The target is the PRC barrel domain of ribosome maturation factor RimM from Lactobacillus johnsonii.

Target sequence: EGSYYFKDILNCPVYDAETGEKLGVLENIETPGANDIWEIKPEKGKSFWIPNIESVVKKVDLANKRIEVTLLEGL

Starting binder: SRRELFLRMARSFEREARELARDFPDVKSVRFGSNGGGLVAGTVYVNDKVSSETMREIIREFAYLAKMFNEESGDSFTFYFYFVQV

Every structure here, and every gain, loss or tie in binding, is computed rather than measured.

## Design 1: K67D

Suppose K67D is introduced into the starting binder. What happens to its binding?

Prediction: It likely improves.

Lys67, on the binder's second helix, rests against Ala34 in a target loop. Asp67 keeps that contact and adds a hydrogen bond to the Ala34 backbone. A short side chain that accepts hydrogen bonds seems to suit this loop better than a long, flexible lysine. This variant becomes the working design.

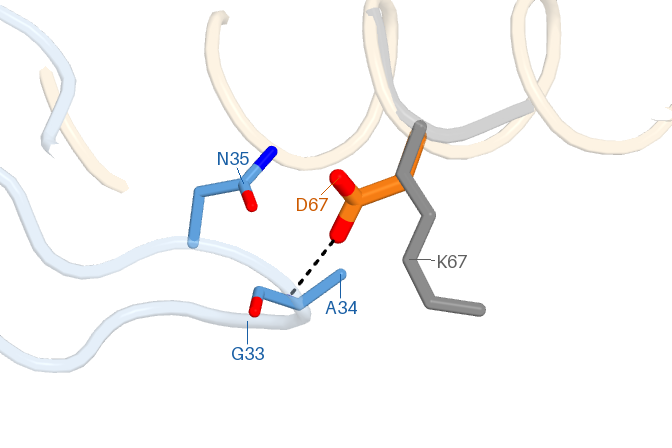
K67D beside target Gly33, Ala34 and Asn35, with the old side chain gray, the new one orange and the target's residues blue. The close-ups each come from a single predicted structure, whose polar contacts are dashed; a bond that most other predictions lack is treated as absent in the text.

## Design 2: T43I

Assuming we build T43I, does it beat the working design?

Prediction: Probably not; they come out about even.

On the binder's second strand, Thr43 sits against target Leu75. Isoleucine is more hydrophobic, but here it only grazes target Leu72 and Glu73, apparently gaining no useful packing. Thr43 stays.

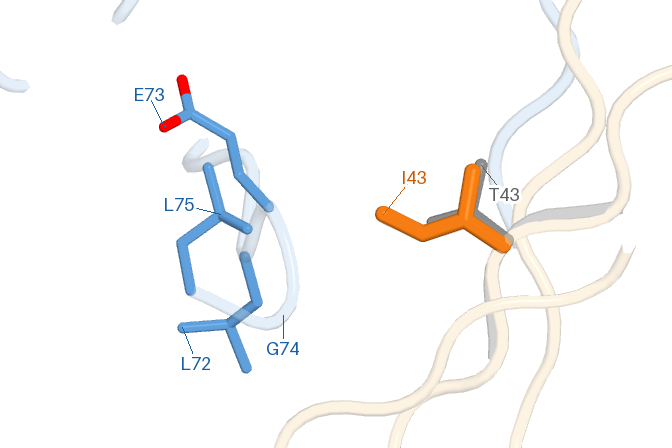
T43I with target Leu72, Glu73, Gly74 and Leu75.

## Design 3: R56L + D67N

Should we count R56L + D67N as a gain in binding?

Prediction: No, it loses binding.

Leu56, on the second helix, still meets target Glu30, but without arginine's complementary charge. Asn67 touches target Ala34 but loses the backbone hydrogen bond, and binder Ala63 parts from target Pro32. Either mutation could be responsible, and neither is kept.

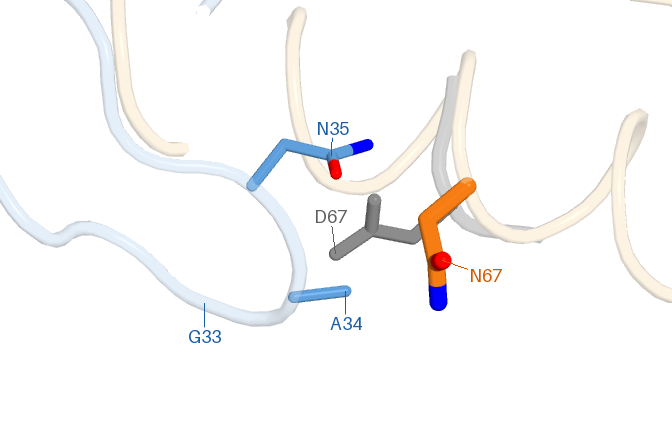
D67N near target Gly33, Ala34 and Asn35.

## Design 4: V84A

Is binding preserved with V84A?

Prediction: Preserved and improved.

Val84, on the binder's third strand, only brushes target Ser47, Phe48 and Trp49. Alanine does the same and also grazes Leu75. Nearby, binder Tyr82 moves its hydrogen bond from the backbone of target Leu72 to that of Thr70. The smaller side chain may let the strand settle, though the contacts offer no clear explanation. V84A joins K67D in the working design.

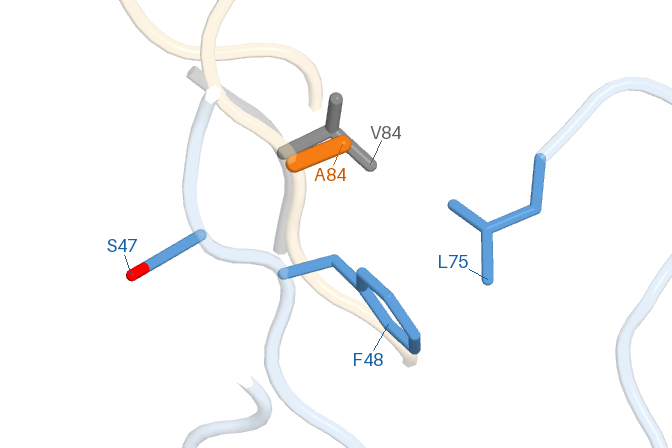
V84A with target Ser47, Phe48 and Leu75.

## Design 5: A41V + D48L

What happens to binding if we introduce A41V + D48L?

Prediction: It probably weakens sharply.

On the second strand, Val41 lies against target Leu72 as alanine did, while binder Tyr82 trades its packing there for a hydrogen bond to the backbone. In a binder loop, Leu48 still touches target Lys46 but cannot form aspartate's salt bridge. That lost charge pair is a plausible cause, although the mutations are not tested separately. Both are dropped.

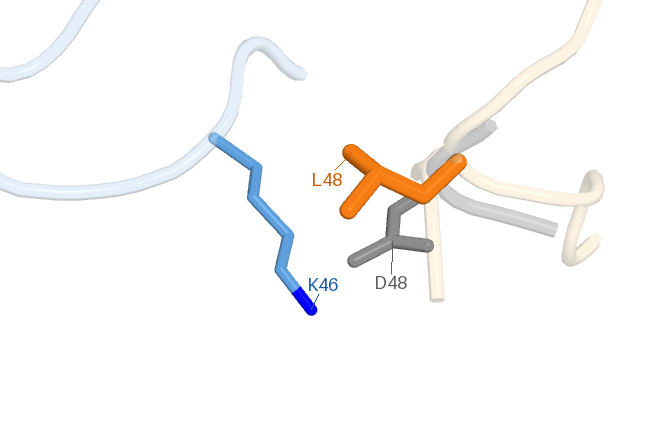
D48L next to target Lys46.

## Design 6: L39F

Would an L39F variant outdo the working design?

Prediction: Probably not; the two are roughly level.

Leu39, on the second strand, contacts Ser55 in a target loop, and phenylalanine simply does likewise. A small polar serine presumably offers an aromatic ring little extra surface to bury. Leu39 remains.

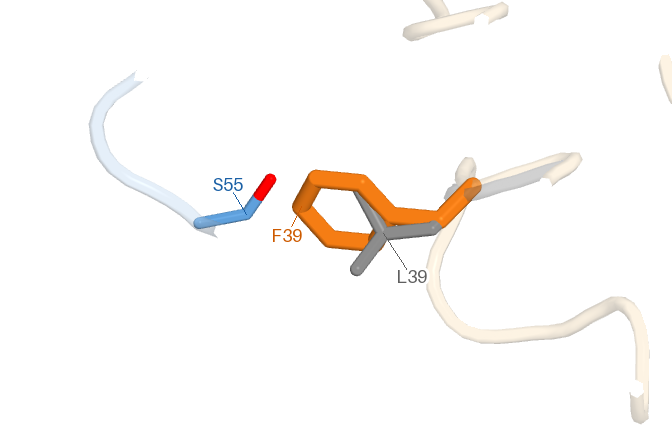
L39F beside target Ser55.

## Design 7: I59M + F81M

Is I59M + F81M a gain-of-binding variant?

Prediction: No, it loses a great deal of binding.

Ile59, on the second helix, nestles against target Ile37 and Trp49. Methionine keeps Trp49 but leaves Ile37, reaching Glu30 and Pro32 instead. Position 81, on the third strand, scarcely meets the target as either residue. Binder Tyr82 also loses its hold on target Thr70 and Leu71. Flexible methionine may fit the hydrophobic patch poorly, or removing Phe81 may disturb the binder's own packing. Neither is retained.

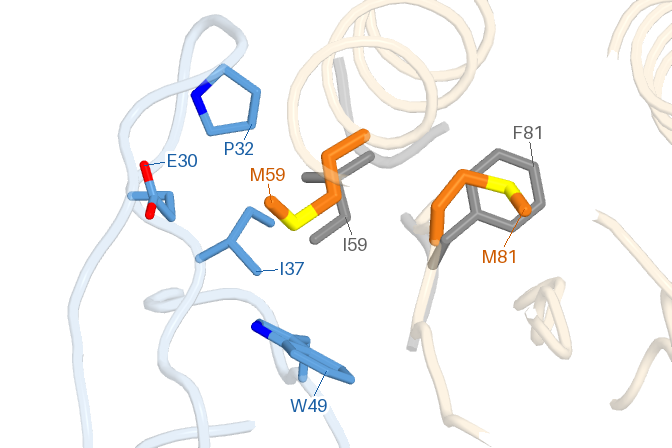
I59M + F81M with target Glu30, Pro32, Ile37 and Trp49.

## Design 8: Y80V

Does binding survive Y80V?

Prediction: Yes, it is essentially preserved.

Tyr80, on the third strand, covers target Pro51, Ile53 and Val56. Valine gives up Val56 but holds the others, suggesting that a modest hydrophobic group is enough. Binder Gln85 gains a backbone hydrogen bond with target Ser47, which may offset contacts lost by binder Asp67 and Tyr82. The working design keeps Tyr80.

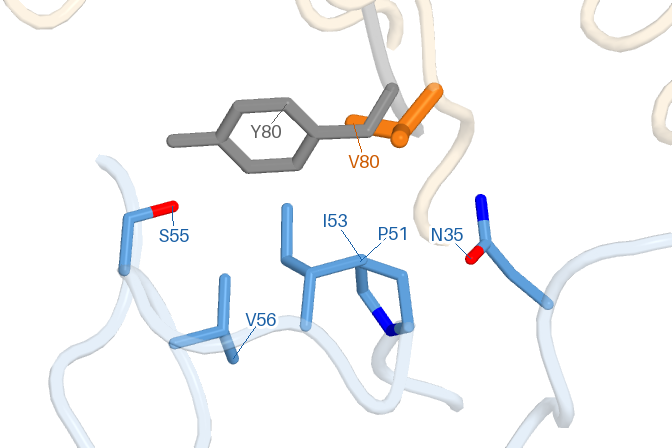
Y80V among target Asn35, Pro51, Ile53, Ser55 and Val56.

## Design 9: M55I + D67F

Suppose we make M55I + D67F. How does binding respond?

Prediction: It likely falls steeply.

Ile55, on the second helix, contacts target Trp49 just as methionine does. Phe67 leans on target Ala34, but its ring cannot hydrogen-bond to the backbone. Lysine and asparagine also lack that bond and also appear in designs that trail their aspartate counterparts, which points toward position 67 without clearing M55I. We discard both.

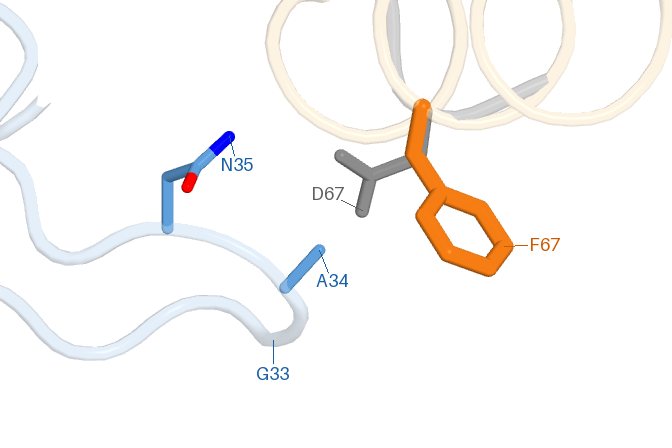
D67F with target Gly33, Ala34 and Asn35.

## Design 10: A63R

If we build A63R, does it bind better than the working design?

Prediction: Probably not; it falls far short.

Ala63, on the second helix, sits against target Pro32. Arginine abandons Pro32, reaches Asn35 and Ile37, and hydrogen-bonds to the Asn35 backbone. Meanwhile binder Asp67 loses both its packing and its hydrogen bond with target Ala34. The long side chain seems to disrupt the fit between helix and loop, costing more than its new bond repays. Ala63 stays.

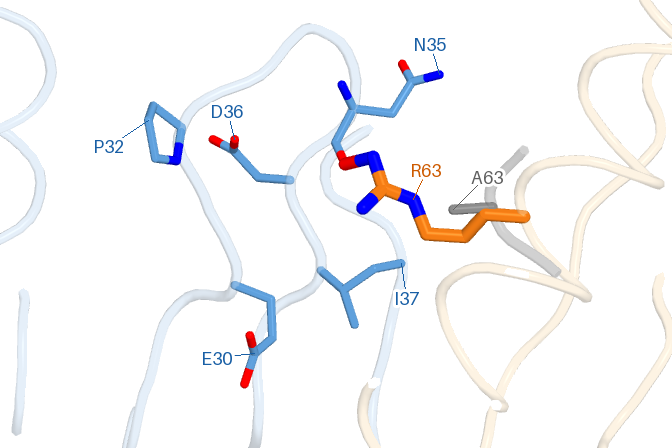
A63R with target Glu30, Pro32, Asn35, Asp36 and Ile37.

## Design 11: Y45A

Should Y45A be considered a gain?

Prediction: No, binding declines.

Tyr45, on the second strand, only skims target Gly74, and alanine makes no lasting contact. So light a touch hardly explains the loss; perhaps the ring also supports the binder's fold. The mutation is set aside.

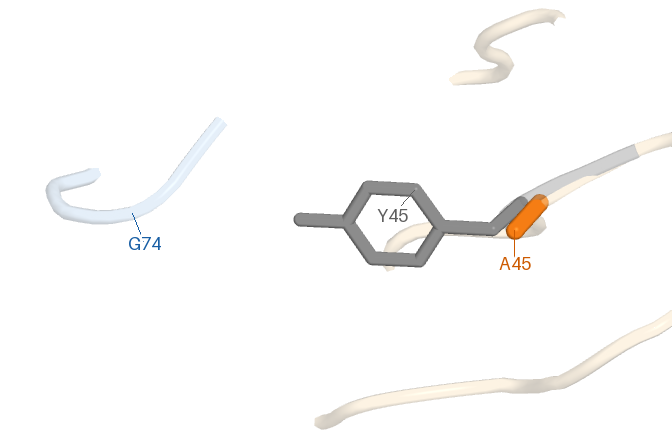
Y45A near target Gly74.

## Design 12: G33A

Is binding maintained with G33A in the binder?

Prediction: No, it is reduced.

Binder Gly33 lies in a loop and grazes target Leu72, a contact that alanine loses. Binder Tyr82 also switches its hydrogen bond from target Thr70 back to Leu72. The contacts leave the cause uncertain, but the loop may need a backbone shape that glycine adopts more easily. Gly33 is kept.

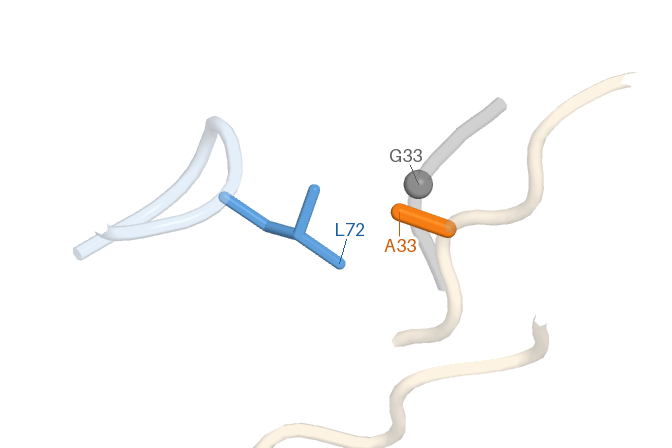
G33A near target Leu72.

## Design 13: A63I

What would A63I do to binding?

Prediction: It would probably weaken it.

Isoleucine keeps alanine's contact with target Pro32 and adds Ile37, yet binder Asp67 no longer packs against target Ala34. Together with the arginine result, this suggests that position 63 has little room, whether the larger residue is charged or hydrophobic. Alanine remains.

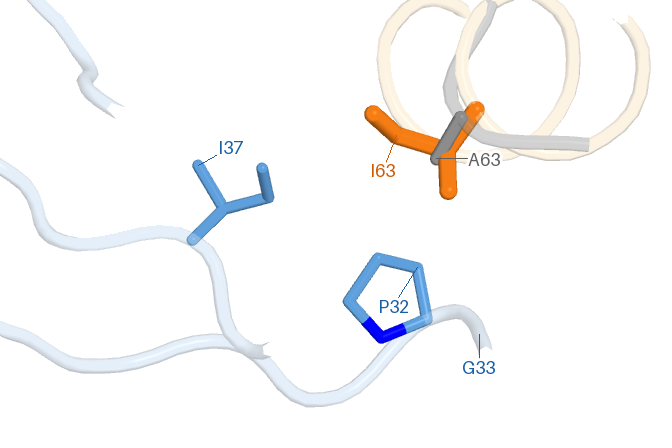
A63I with target Pro32, Gly33 and Ile37.

## Design 14: I59V

Assuming we make I59V, does it beat the working design?

Prediction: Probably not; it lands far behind.

Valine is just one carbon smaller than isoleucine. It holds target Ile37 but loses Trp49, and binder Asp67 loosens against target Ala34. Since the longer methionine also appears in a much poorer design, this patch seems to call for isoleucine's particular shape. Ile59 stays.

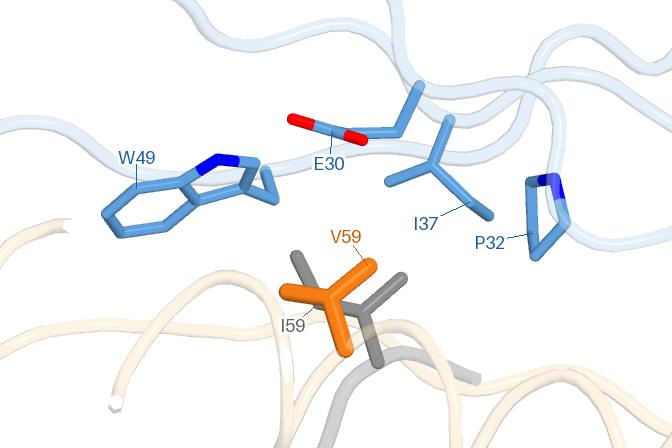
I59V with target Glu30, Pro32, Ile37 and Trp49.

## Design 15: F83Y

Does F83Y qualify as a gain in binding?

Prediction: No, it is neutral.

Phe83, on the third strand, lies against target Ile37 and Trp49, and its backbone hydrogen-bonds to that of Trp49, as in a beta sheet. Tyrosine reproduces all of this, and its hydroxyl finds no new partner on the target. Phe83 is left in place.

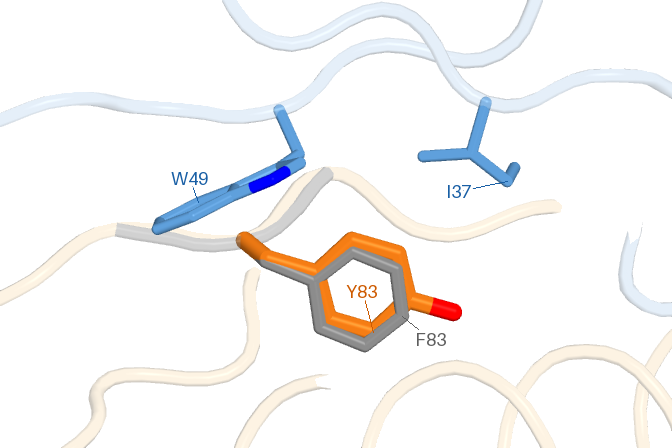
F83Y against target Ile37 and Trp49.

## Design 16: T43I + F83W

Is binding preserved with T43I + F83W?

Prediction: Yes, and it improves.

Trp83 keeps phenylalanine's packing on target Ile37 and Trp49, along with the backbone bond, while offering a broader ring. In this background Thr43 only brushes target Leu72 and Leu75, whereas Ile43 presses against both and against Gly74. Binder Gln85 gains a backbone bond with target Ser47, though binder Ala41 and Tyr82 part from target Leu72 and Pro51, respectively.

Fuller hydrophobic packing may explain the gain. However, T43I alone was neutral before V84A arrived, and F83W is never tested alone, so neither can claim the credit. Both enter the working design.

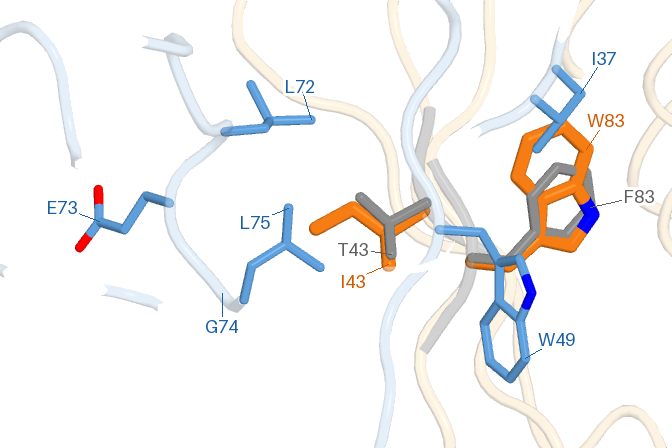
T43I + F83W with target Ile37, Trp49, Leu72, Glu73, Gly74 and Leu75.

## Design 17: I59V + A84L

Suppose we introduce I59V + A84L. What becomes of binding?

Prediction: It probably drops substantially.

This time Val59 retains both target Ile37 and Trp49, so losing Trp49 cannot be the whole story of valine's poor showing. Leu84 packs against target Phe48 and Leu75, which alanine only grazes. But binder Ile43 loses target Leu72 and Gly74, and binder Tyr45 loses a hydrogen bond to the Gly74 backbone. Leucine may crowd the target's tail, although I59V alone already causes a large predicted loss. Neither is kept.

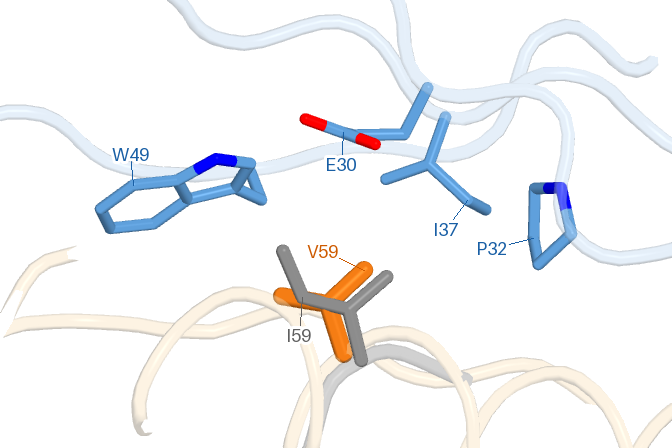
I59V beside target Glu30, Pro32, Ile37 and Trp49.

## What the predictions favor

The best design overall is Design 16, carrying T43I + K67D + F83W + V84A. It is predicted to bind far better than the starting binder, with a confidently modelled interface.

Final binder: SRRELFLRMARSFEREARELARDFPDVKSVRFGSNGGGLVAGIVYVNDKVSSETMREIIREFAYLADMFNEESGDSFTFYFYWAQV

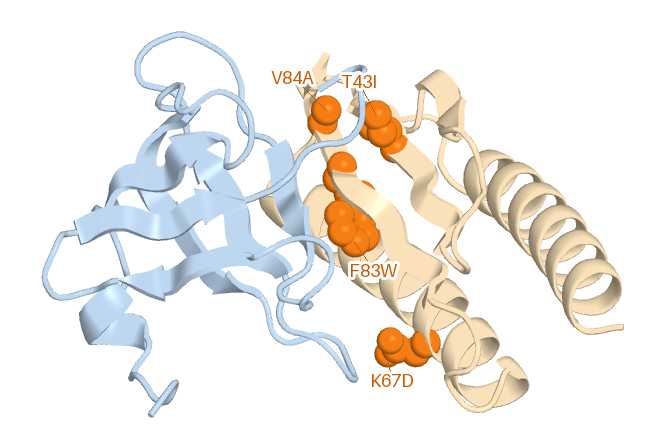
The final complex, with the target pale blue, the binder pale orange and the side chains that differ from the start as orange spheres.

The predictions favor a binder that covers target Ile37 and Trp49 with well-fitted hydrophobic groups: isoleucine at binder position 59 and an aromatic ring at 83, with Met55 alongside. The third strand pairs with the target's backbone through Trp83 and Gln85, and alanine is preferred between them. Binder Tyr82, never mutated, spans target Ile50, Val56, Leu71, Leu72 and Leu75, while Ile43 and Tyr45 hold the target's tail around Gly74.

Along the target loop from Pro32 to Ala34, short side chains do best: alanine at binder position 63 and a hydrogen-bonding aspartate at 67. Binder Asp48 and Arg56 offer complementary charges to target Lys46 and Glu30, though their individual worth is untested. Binder positions 39 and 80 tolerate the hydrophobic alternatives tried.

The changes to avoid are bulk at binder position 63, replacing Ile59, Gly33 or Tyr45, and probably giving up either aspartate. A new contact is not enough for a predicted gain, especially when it displaces those already in place.